# Reshaping a nanobody against a protease inhibitor I9 family protein

The surface this nanobody covered had a hydrophobic patch of leucine, isoleucine and tyrosine, where a short helix met neighbouring strands. Beside it lay an arginine and a run of acidic residues ending in a lysine. The target was a protease inhibitor I9 family protein from a Chloroflexota bacterium, or possibly one domain of it.

Target sequence: MEILDELRVRLEKNPSATVNLIVRTQDDPRNHAAHLESRGITIRHTYSLISGIAIQAAASDALALAREPWVISMEEDKVVHTL

Starting nanobody: QVQLVESGGGLVQAGDSLRLSCAASGRTSSIRLMAWFRQAPGKEREFVAAIYLRYGDTYYADSVRGRFTISKDNAKNTVNLRMNSLKSEDTAIYYCAALLGIPDSISDLGRGEYYWGQGTQVTVSS

Modelled complex:
């Protein structure tokens, strides 16, 4: 499972924080919707183009997902930085 | 603000190869996807190829699959289009394009709020 070190450290340091992430999956991301919902994780969008799911979750829940065999990467779902 | 500058266009004969380059500048860390489009005389601009920059996934229009290759050079913030086995039907202005969002699916690649380059002419003589 691939994740930038800065993101992983931030999730570990702030386990109760709500985060927006894009999770890439080995197979069709829609196959994992029930699993995510059962954990109370909000599904914001799915992307067939990149095999990914935009989620909103507690950082601790996101770190638990990183151990799932179907998760291949996590990245922050950032708004465009035009501040 | 993202600025895109294409280069490498020109006149070639059918069967030749050509390499286009696109240099991105400005807020390049915000770019999720880079693409090439083309517009032939009297036709609508059409999608050619795209690359998802973070993971390198590539996507091609059916008309160019197997002949064209999109690639990236992270060190230079450039994207290249290698065009092999060129045909007269490939004659067009080729535009580099950048997208800050992620399209939902392959069918959405032709529509998005792209930033556009100025275009480079490719002419393939028979």
């Amino acid at each position: 499972m691939e994740i930038l070190d800065e993101l992983r450290v931030r999730l570990e340091k702030n386990p109760s924080a709500t985060v927006n992430l894009i999770v890439r999956t080995q197979d069709d991301p829609r196959n994992h919707a029930a699993h995510l919902e059962s954990r109370g994780i909000t599904i914001r969008h799915t992307y067939s183009l990149i095999s990914g799911i935009a989620i909103q979750a507690a950082a601790s829940d996101a770190l638990a997902l990183a151990r799932e065999p179907w998760v291949i990467s996590m990245e922050e779902d950032k708004v465009v930085h035009t501040l | 603000q993202v600025q895109l500058v294409e280069s490498g266009g020109g006149l070639v004969q059918a069967g030749d190869s050509l390499r286009l380059s696109c240099a991105a500048s400005g807020r390049t860390s915000s770019i999720r996807l880079m693409a090439w489009f083309r517009q032939a005389p009297g036709k609508e601009r059409e999608f050619v190829a795209a690359i998802y920059l973070r993971y390198g996934d590539t996507y091609y229009a059916d008309s160019v699959r197997g002949r064209f290759t999109i690639s990236k050079d992270n060190a230079k913030n450039t994207v290249n289009l290698r065009m092999n086995s060129l045909k007269s039907e490939d004659t067009a202005i080729y535009y580099c394009a950048a997208l800050l969002g992620i399209p939902d699916s392959i069918s959405d690649l032709g529509r998005g709020e792209y930033y556009w380059g100025q275009g480079t002419q490719v002419t393939v003589s028979s």

Every structure and outcome here was predicted, and none was measured. Numbering runs sequentially along each chain and follows no antibody scheme.

At the start, the binder's Tyr52, Tyr59, Ile102, Pro103 and Leu109 covered the patch formed by target Tyr47, Leu49 and Ile50. Binder Arg32 and Arg54 made salt bridges with target Glu75, and Asp57 made one with target Arg24. Binder Asp104 hydrogen-bonded to target His45, Ser48 and Leu49.

## Round 1: Glu100 and Thr103

The variant with glutamate in place of Leu100 and threonine in place of Pro103 was dropped, with worse predicted binding. Proline had rested against target Leu49, while leucine only grazed target Val80. The variant had no reliable pose to show which swap mattered.

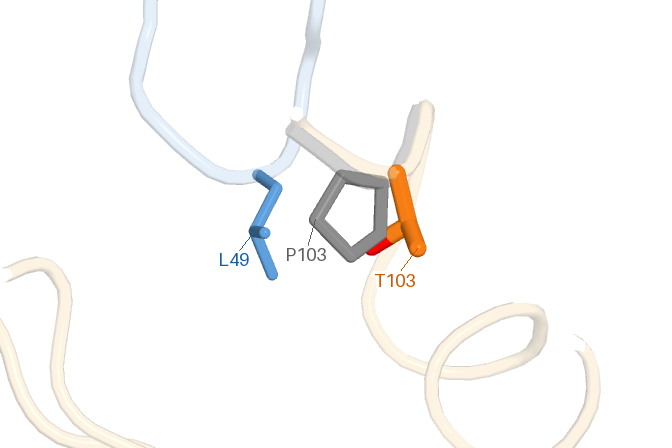
Threonine in place of Pro103 near target Leu49, with the old side chain gray, the new one orange and target residues blue. Each close-up shows one of several predicted models, with close polar atoms joined by dashes; the discussion ignores those that don't recur across predictions.

## Round 2: Phe55, Trp59, Glu100 and Gly105

Carrying phenylalanine in place of Tyr55, tryptophan in place of Tyr59, glutamate in place of Leu100 and glycine in place of Ser105, the binder was predicted to bind more strongly and became the best design so far.

Trp59 traded a hydrogen bond to the target backbone for packing across both Leu49 and Ile50, plausibly suiting that greasy patch. Phe55, lacking a hydroxyl, lost hydrogen bonds to target Ser73 and Glu75 but added contact with Glu2. Binder Glu100 and Gly105 made little contact. Elsewhere, Arg32 gained a salt bridge to target Asp77, and Arg54 lost its own to target Glu75. No single swap could take the credit.

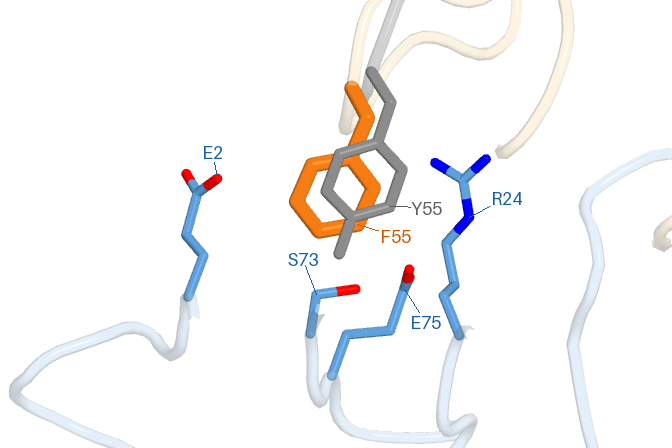
Phenylalanine in place of Tyr55, with target Glu2, Arg24, Ser73 and Glu75.

## Round 3: Lys32 and Phe102

Lysine in place of Arg32 and phenylalanine in place of Ile102 together appeared beneficial to predicted binding, and both were carried forward. Position 32 switched its salt bridge from target Asp77 to Glu75 and hydrogen-bonded to the Glu76 backbone. Phe102 kept target Tyr47 and Ile50 and also reached Ile22, suggesting that the larger ring covered the patch better. Binder Tyr52 and Arg54 gained contacts too.

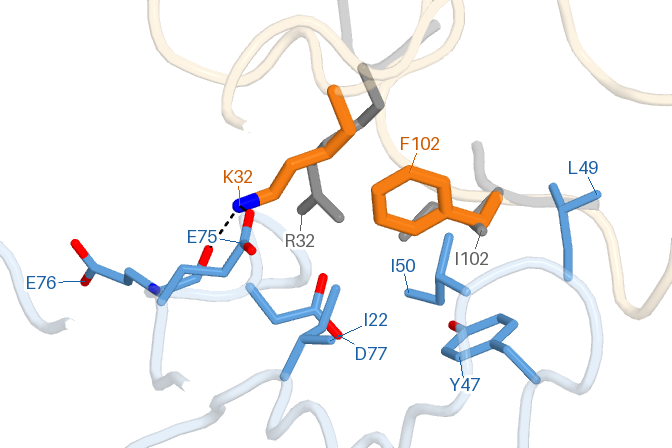
Lysine and phenylalanine in place of Arg32 and Ile102, with target Ile22, Tyr47, Ile50 and Glu75.

## Round 4: His52 and Glu104

With histidine in place of Tyr52 and glutamate in place of Asp104, the binder was predicted to be far inferior. Tyr52 had spanned target Arg24, Ile50 and Glu75, and Asp104 had hydrogen-bonded to target His45. A smaller ring and a longer acid may have fitted poorly, though the new contacts were uncertain.

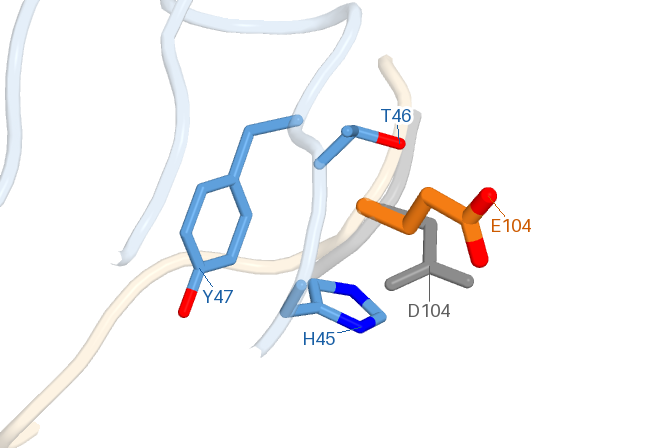
Glutamate in place of Asp104, with target His45, Thr46 and Tyr47.

## Round 5: Glu57 and Lys103

Glutamate in place of Asp57 and lysine in place of Pro103 produced much looser predicted binding than the best design so far. The old residues had paired with target Arg24 and leaned on target Leu49, respectively. No dependable pose emerged, but a charge seemed a poor neighbour for that leucine.

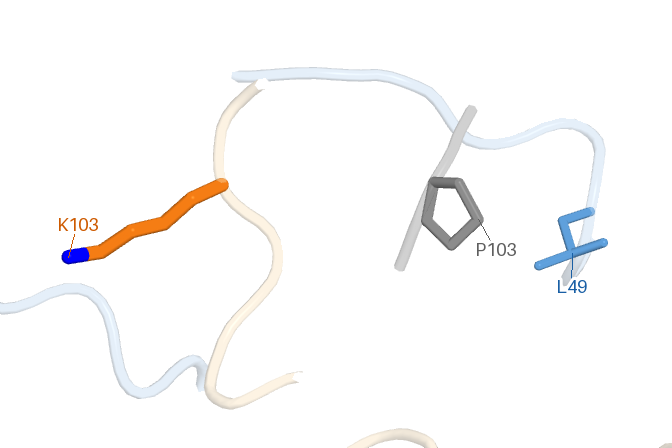
Lysine in place of Pro103, overlaid on the earlier pose near target Leu49.

## Round 6: Glu57 and Leu103

The variant with glutamate in place of Asp57 and leucine in place of Pro103 was dropped, with far worse predicted binding. Glu57 kept the salt bridge to target Arg24, but Leu103 only brushed target Tyr47 and Leu49. Proline's rigid ring may have shaped the loop in a way leucine could not, although Glu57 could have shared the blame.

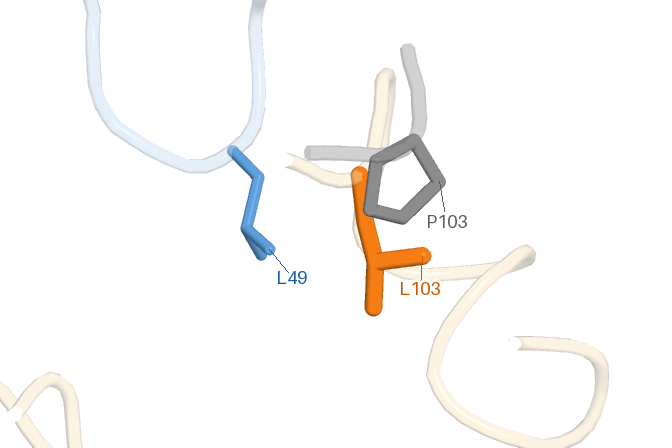
Leucine in place of Pro103, with target Leu49.

## Round 7: Tyr102 and Trp105

Carrying tyrosine in place of Phe102 and tryptophan in place of Gly105, the binder formed a far weaker modelled interaction and could not be placed reliably. A hydroxyl may have been unwelcome among target Ile22, Tyr47 and Ile50, or tryptophan may have crowded target Ser48 and Leu49.

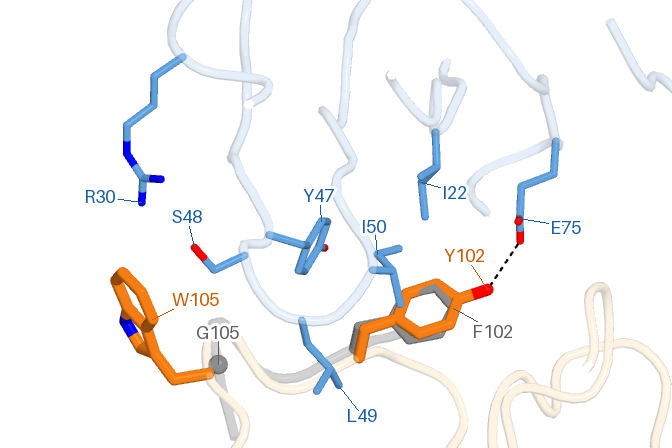
Tyrosine and tryptophan in place of Phe102 and Gly105, with target Ile22, Tyr47, Ser48, Leu49 and Ile50.

## Round 8: Asn104 and Arg109

Asparagine in place of Asp104 and arginine in place of Leu109 appeared highly detrimental to predicted binding. The pair removed a negative charge near target His45 and put a positive one where leucine had touched target Leu49. Either could have hurt, and the pose was too uncertain to tell.

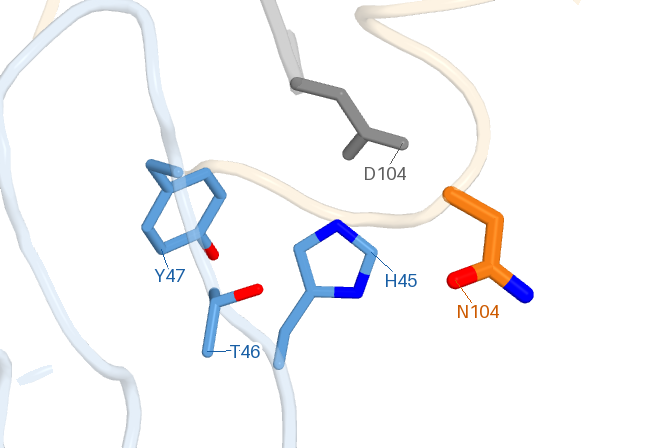
Asparagine in place of Asp104, overlaid on the earlier pose near target His45, Thr46 and Tyr47.

## Round 9: Trp30 and His55

With tryptophan in place of Ser30 and histidine in place of Phe55, the binder was predicted to be superior and became the best design so far. Serine had touched only target Lys78, whereas the broad indole ring lay across Glu76, Asp77 and Lys78. His55 exchanged packing against target Arg24 and Ser73 for a hydrogen bond to Ser73. Binder Arg54 gained a salt bridge to target Glu2 and lost a hydrogen bond to the Met74 backbone. Either swap could have driven the gain.

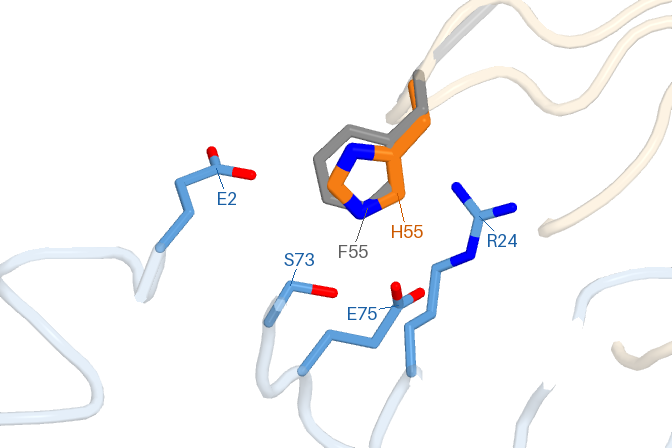
Histidine in place of Phe55, with target Glu2, Arg24, Ser73 and Glu75.

## Round 10: Ser30 and Ser32

Serine in place of both Trp30 and Lys32 produced much looser predicted binding than the best design so far. Ser30 merely skimmed target Lys78, and Ser32 made no lasting contact, giving up the salt bridge to target Glu75. Bridges from Arg54 to target Glu2 and from Glu100 to target Lys78 also disappeared. Short, neutral side chains seemed unable to hold this charged stretch.

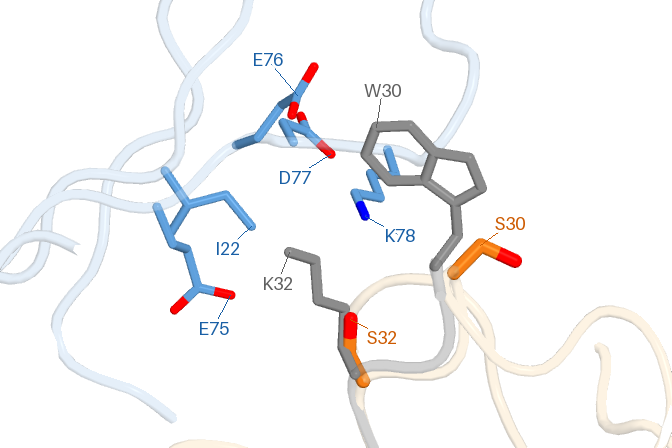
Serines in place of Trp30 and Lys32, with target Glu75 through Lys78.

## Round 11: Arg30, Arg55, Met59 and Asn109

The variant with arginine in place of Trp30 and His55, methionine in place of Trp59 and asparagine in place of Leu109 was dropped, with far worse predicted binding. Its placement was unclear. Both Trp59 and Leu109 had covered target Leu49, so lost hydrophobic packing was one possible cause.

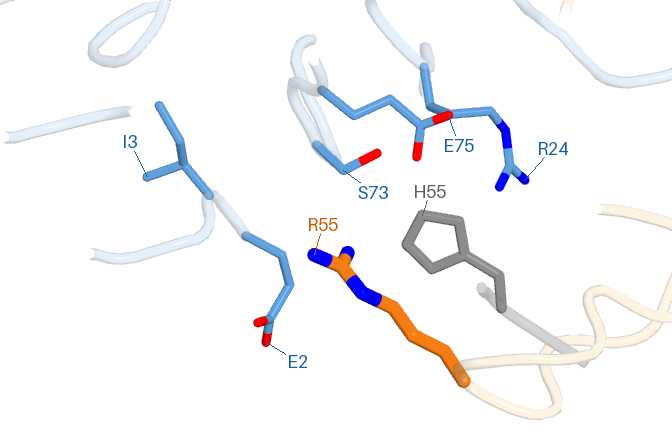
Arginine in place of His55, with target Glu2, Arg24, Ser73 and Glu75.

## Round 12: Arg32 and Asp103

Carrying arginine in place of Lys32 and aspartate in place of Pro103, the binder formed a far weaker computed interaction, with no settled pose. Arginine had made salt bridges in earlier designs, so suspicion fell more on trading proline for an acid beside target Leu49.

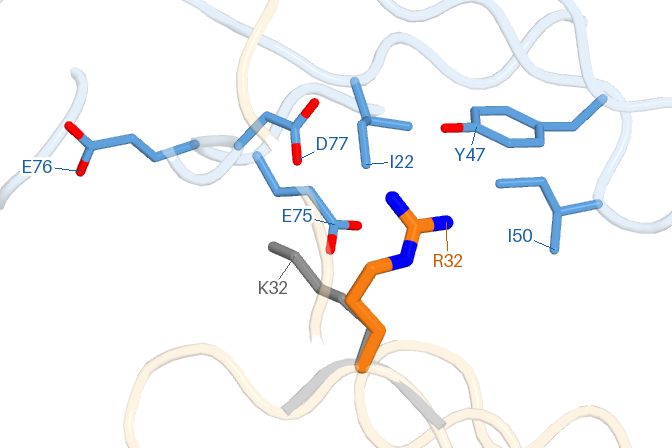
Arginine in place of Lys32, overlaid on the earlier pose near target Glu75, Glu76 and Asp77.

## Round 13: Lys52 and Ile102

Lysine in place of Tyr52 and isoleucine in place of Phe102 appeared severely detrimental to predicted binding. Both rings had pressed against target Ile50, and losing them probably thinned the centre of the interface. The new contacts could not be established.

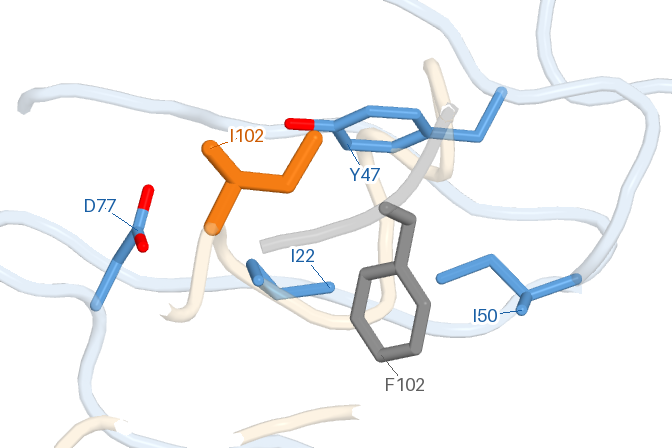
Isoleucine in place of Phe102, overlaid on the earlier pose near target Ile22, Tyr47 and Ile50.

## Round 14: Met52 and Glu104

With methionine in place of Tyr52 and glutamate in place of Asp104, the binder was expected to be far inferior. Glu104 preserved the backbone hydrogen bonds to target Ser48 and Leu49. Met52 still touched target Arg24 and Ile50 but lost both packing and a hydrogen bond with Glu75. That pointed toward tyrosine's ring and hydroxyl, without clearing the longer acid.

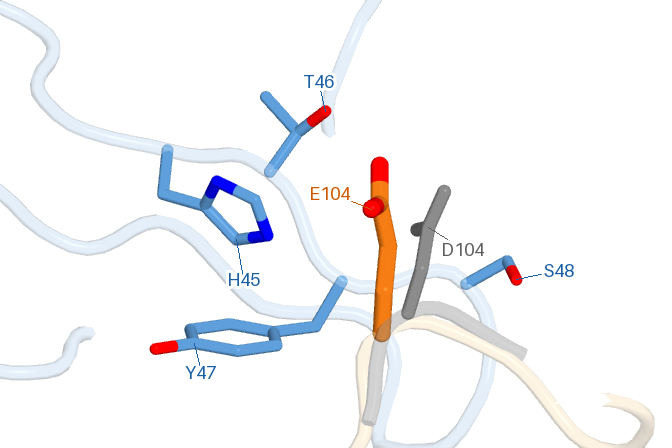
Glutamate in place of Asp104, with target His45 through Ser48.

## Round 15: Trp52, Tyr54, Leu106 and Gln109

Tryptophan in place of Tyr52, tyrosine in place of Arg54, leucine in place of Ile106 and glutamine in place of Leu109 produced much looser predicted binding. The swaps replaced polar partners of target Glu75 and Glu2 and two hydrophobic neighbours of target Leu49. Without a trustworthy pose, the cause stayed open.

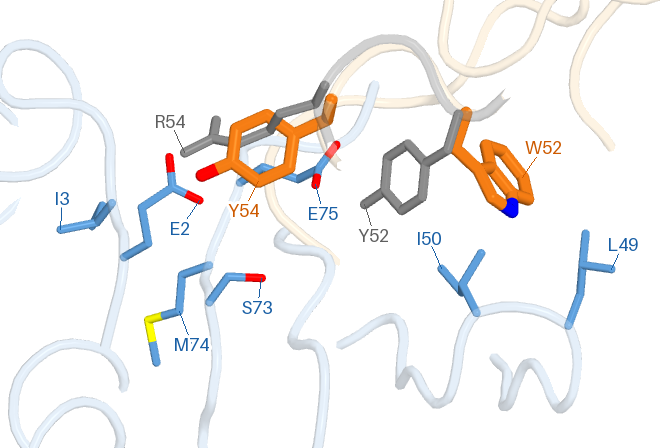
Tryptophan and tyrosine in place of Tyr52 and Arg54, overlaid on the earlier pose near target Glu2, Ile50 and Glu75.

## Round 16: Gln30, Arg32, Val102 and Met103

The variant with glutamine in place of Trp30, arginine in place of Lys32, valine in place of Phe102 and methionine in place of Pro103 was dropped, with far worse predicted binding. It found no clear placement, perhaps because it disturbed contacts with the target's acidic stretch and hydrophobic patch at once.

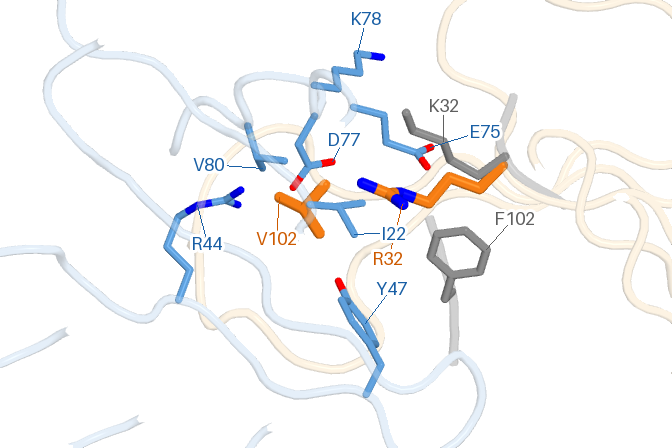
Arginine and valine in place of Lys32 and Phe102, overlaid on the earlier pose near target Ile22, Tyr47, Glu75 and Asp77.

## Round 17: Ser30, Thr31, Ser32 and Tyr59

Carrying serine in place of Trp30 and Lys32, threonine in place of Ile31 and tyrosine in place of Trp59, the binder formed a far weaker modelled interaction of uncertain geometry. Ile31 had made no stable target contact. The two serines had already fared badly in round 10 and may have been enough to explain the loss.

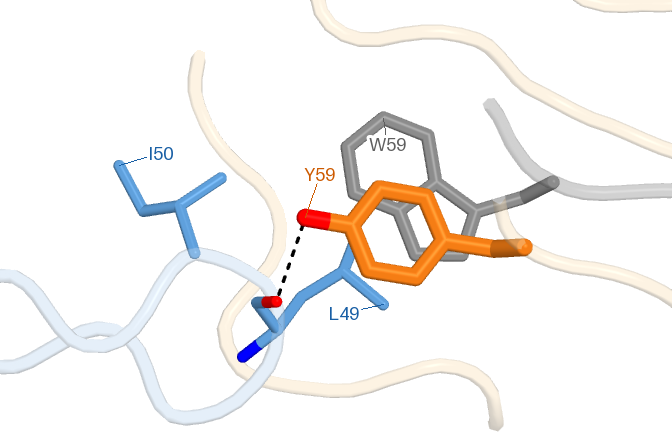
Tyrosine in place of Trp59, with target Leu49 and Ile50.

## Round 18: Tyr59 and Ser105

Tyrosine in place of Trp59 and serine in place of Gly105 appeared detrimental to predicted binding. Tyr59 regained its hydrogen bond to the target Leu49 backbone but no longer reached Ile50, and binder Ile106 slipped off target Leu49. Ser105, like glycine, hardly met the target. Broad packing seemed worth more here than one hydrogen bond.

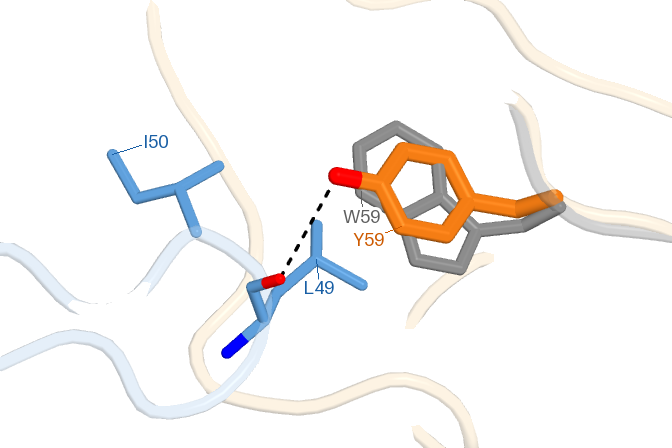
Tyrosine in place of Trp59, beside target Leu49 and Ile50.

## Round 19: Phe52, Leu55, Leu57 and Ile102

With phenylalanine in place of Tyr52, leucine in place of both His55 and Asp57, and isoleucine in place of Phe102, the binder was predicted to be far inferior to the best design so far. The swaps removed the groups that had hydrogen-bonded to target Glu75 and Ser73, the charge that had paired with target Arg24, and the ring that had covered target Ile22, Tyr47 and Ile50. Any of these losses could have hurt, but the binder's position was too uncertain to show which mattered.

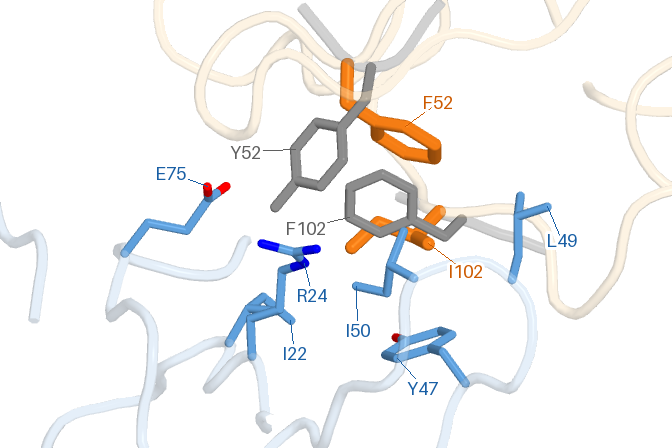
Isoleucine and phenylalanine in place of Phe102 and Tyr52, with target Ile22, Arg24, Tyr47, Ile50 and Glu75.

## The final design

The best design overall came from round 9 and retained the gains of rounds 2 and 3. With Trp30, Lys32, His55, Trp59, Glu100, Phe102 and Gly105, it had a confidently modelled interface and was predicted to bind far better than the start.

Final sequence: QVQLVESGGGLVQAGDSLRLSCAASGRTSWIKLMAWFRQAPGKEREFVAAIYLRHGDTWYADSVRGRFTISKDNAKNTVNLRMNSLKSEDTAIYYCAALEGFPDGISDLGRGEYYWGQGTQVTVSS

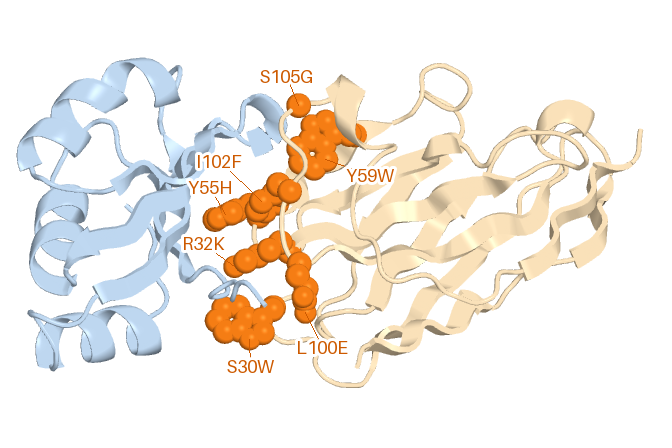
The final complex, with the target pale blue, the binder pale orange and side chains that differ from the start as orange spheres.

## What this target wants from a binder

The predictions favored large aromatic side chains on the hydrophobic patch: Phe102 against target Ile22, Tyr47 and Ile50, and Trp59 across target Leu49 and Ile50. Binder Pro103, Ile106 and Leu109 surrounded that leucine, while the backbone of Asp104 hydrogen-bonded to the target's short helix.

On the polar side, they favored complementary charges, pairing binder Lys32, Arg54, Asp57 and Glu100 with target Glu75, Glu2, Arg24 and Lys78, respectively. Trp30 covered target Glu76 through Lys78, His55 hydrogen-bonded to target Ser73, and Tyr52 linked the two regions through target Ile50 and Glu75.

The predictions disfavored every variant that replaced Tyr52, Asp57, Pro103, Asp104 or Leu109, even with a similar residue. They also argued against serines at 30 and 32, smaller side chains at 59 or 102, and new charges beside target Leu49. Because the swaps always came in groups, each of these single-position preferences remained an inference.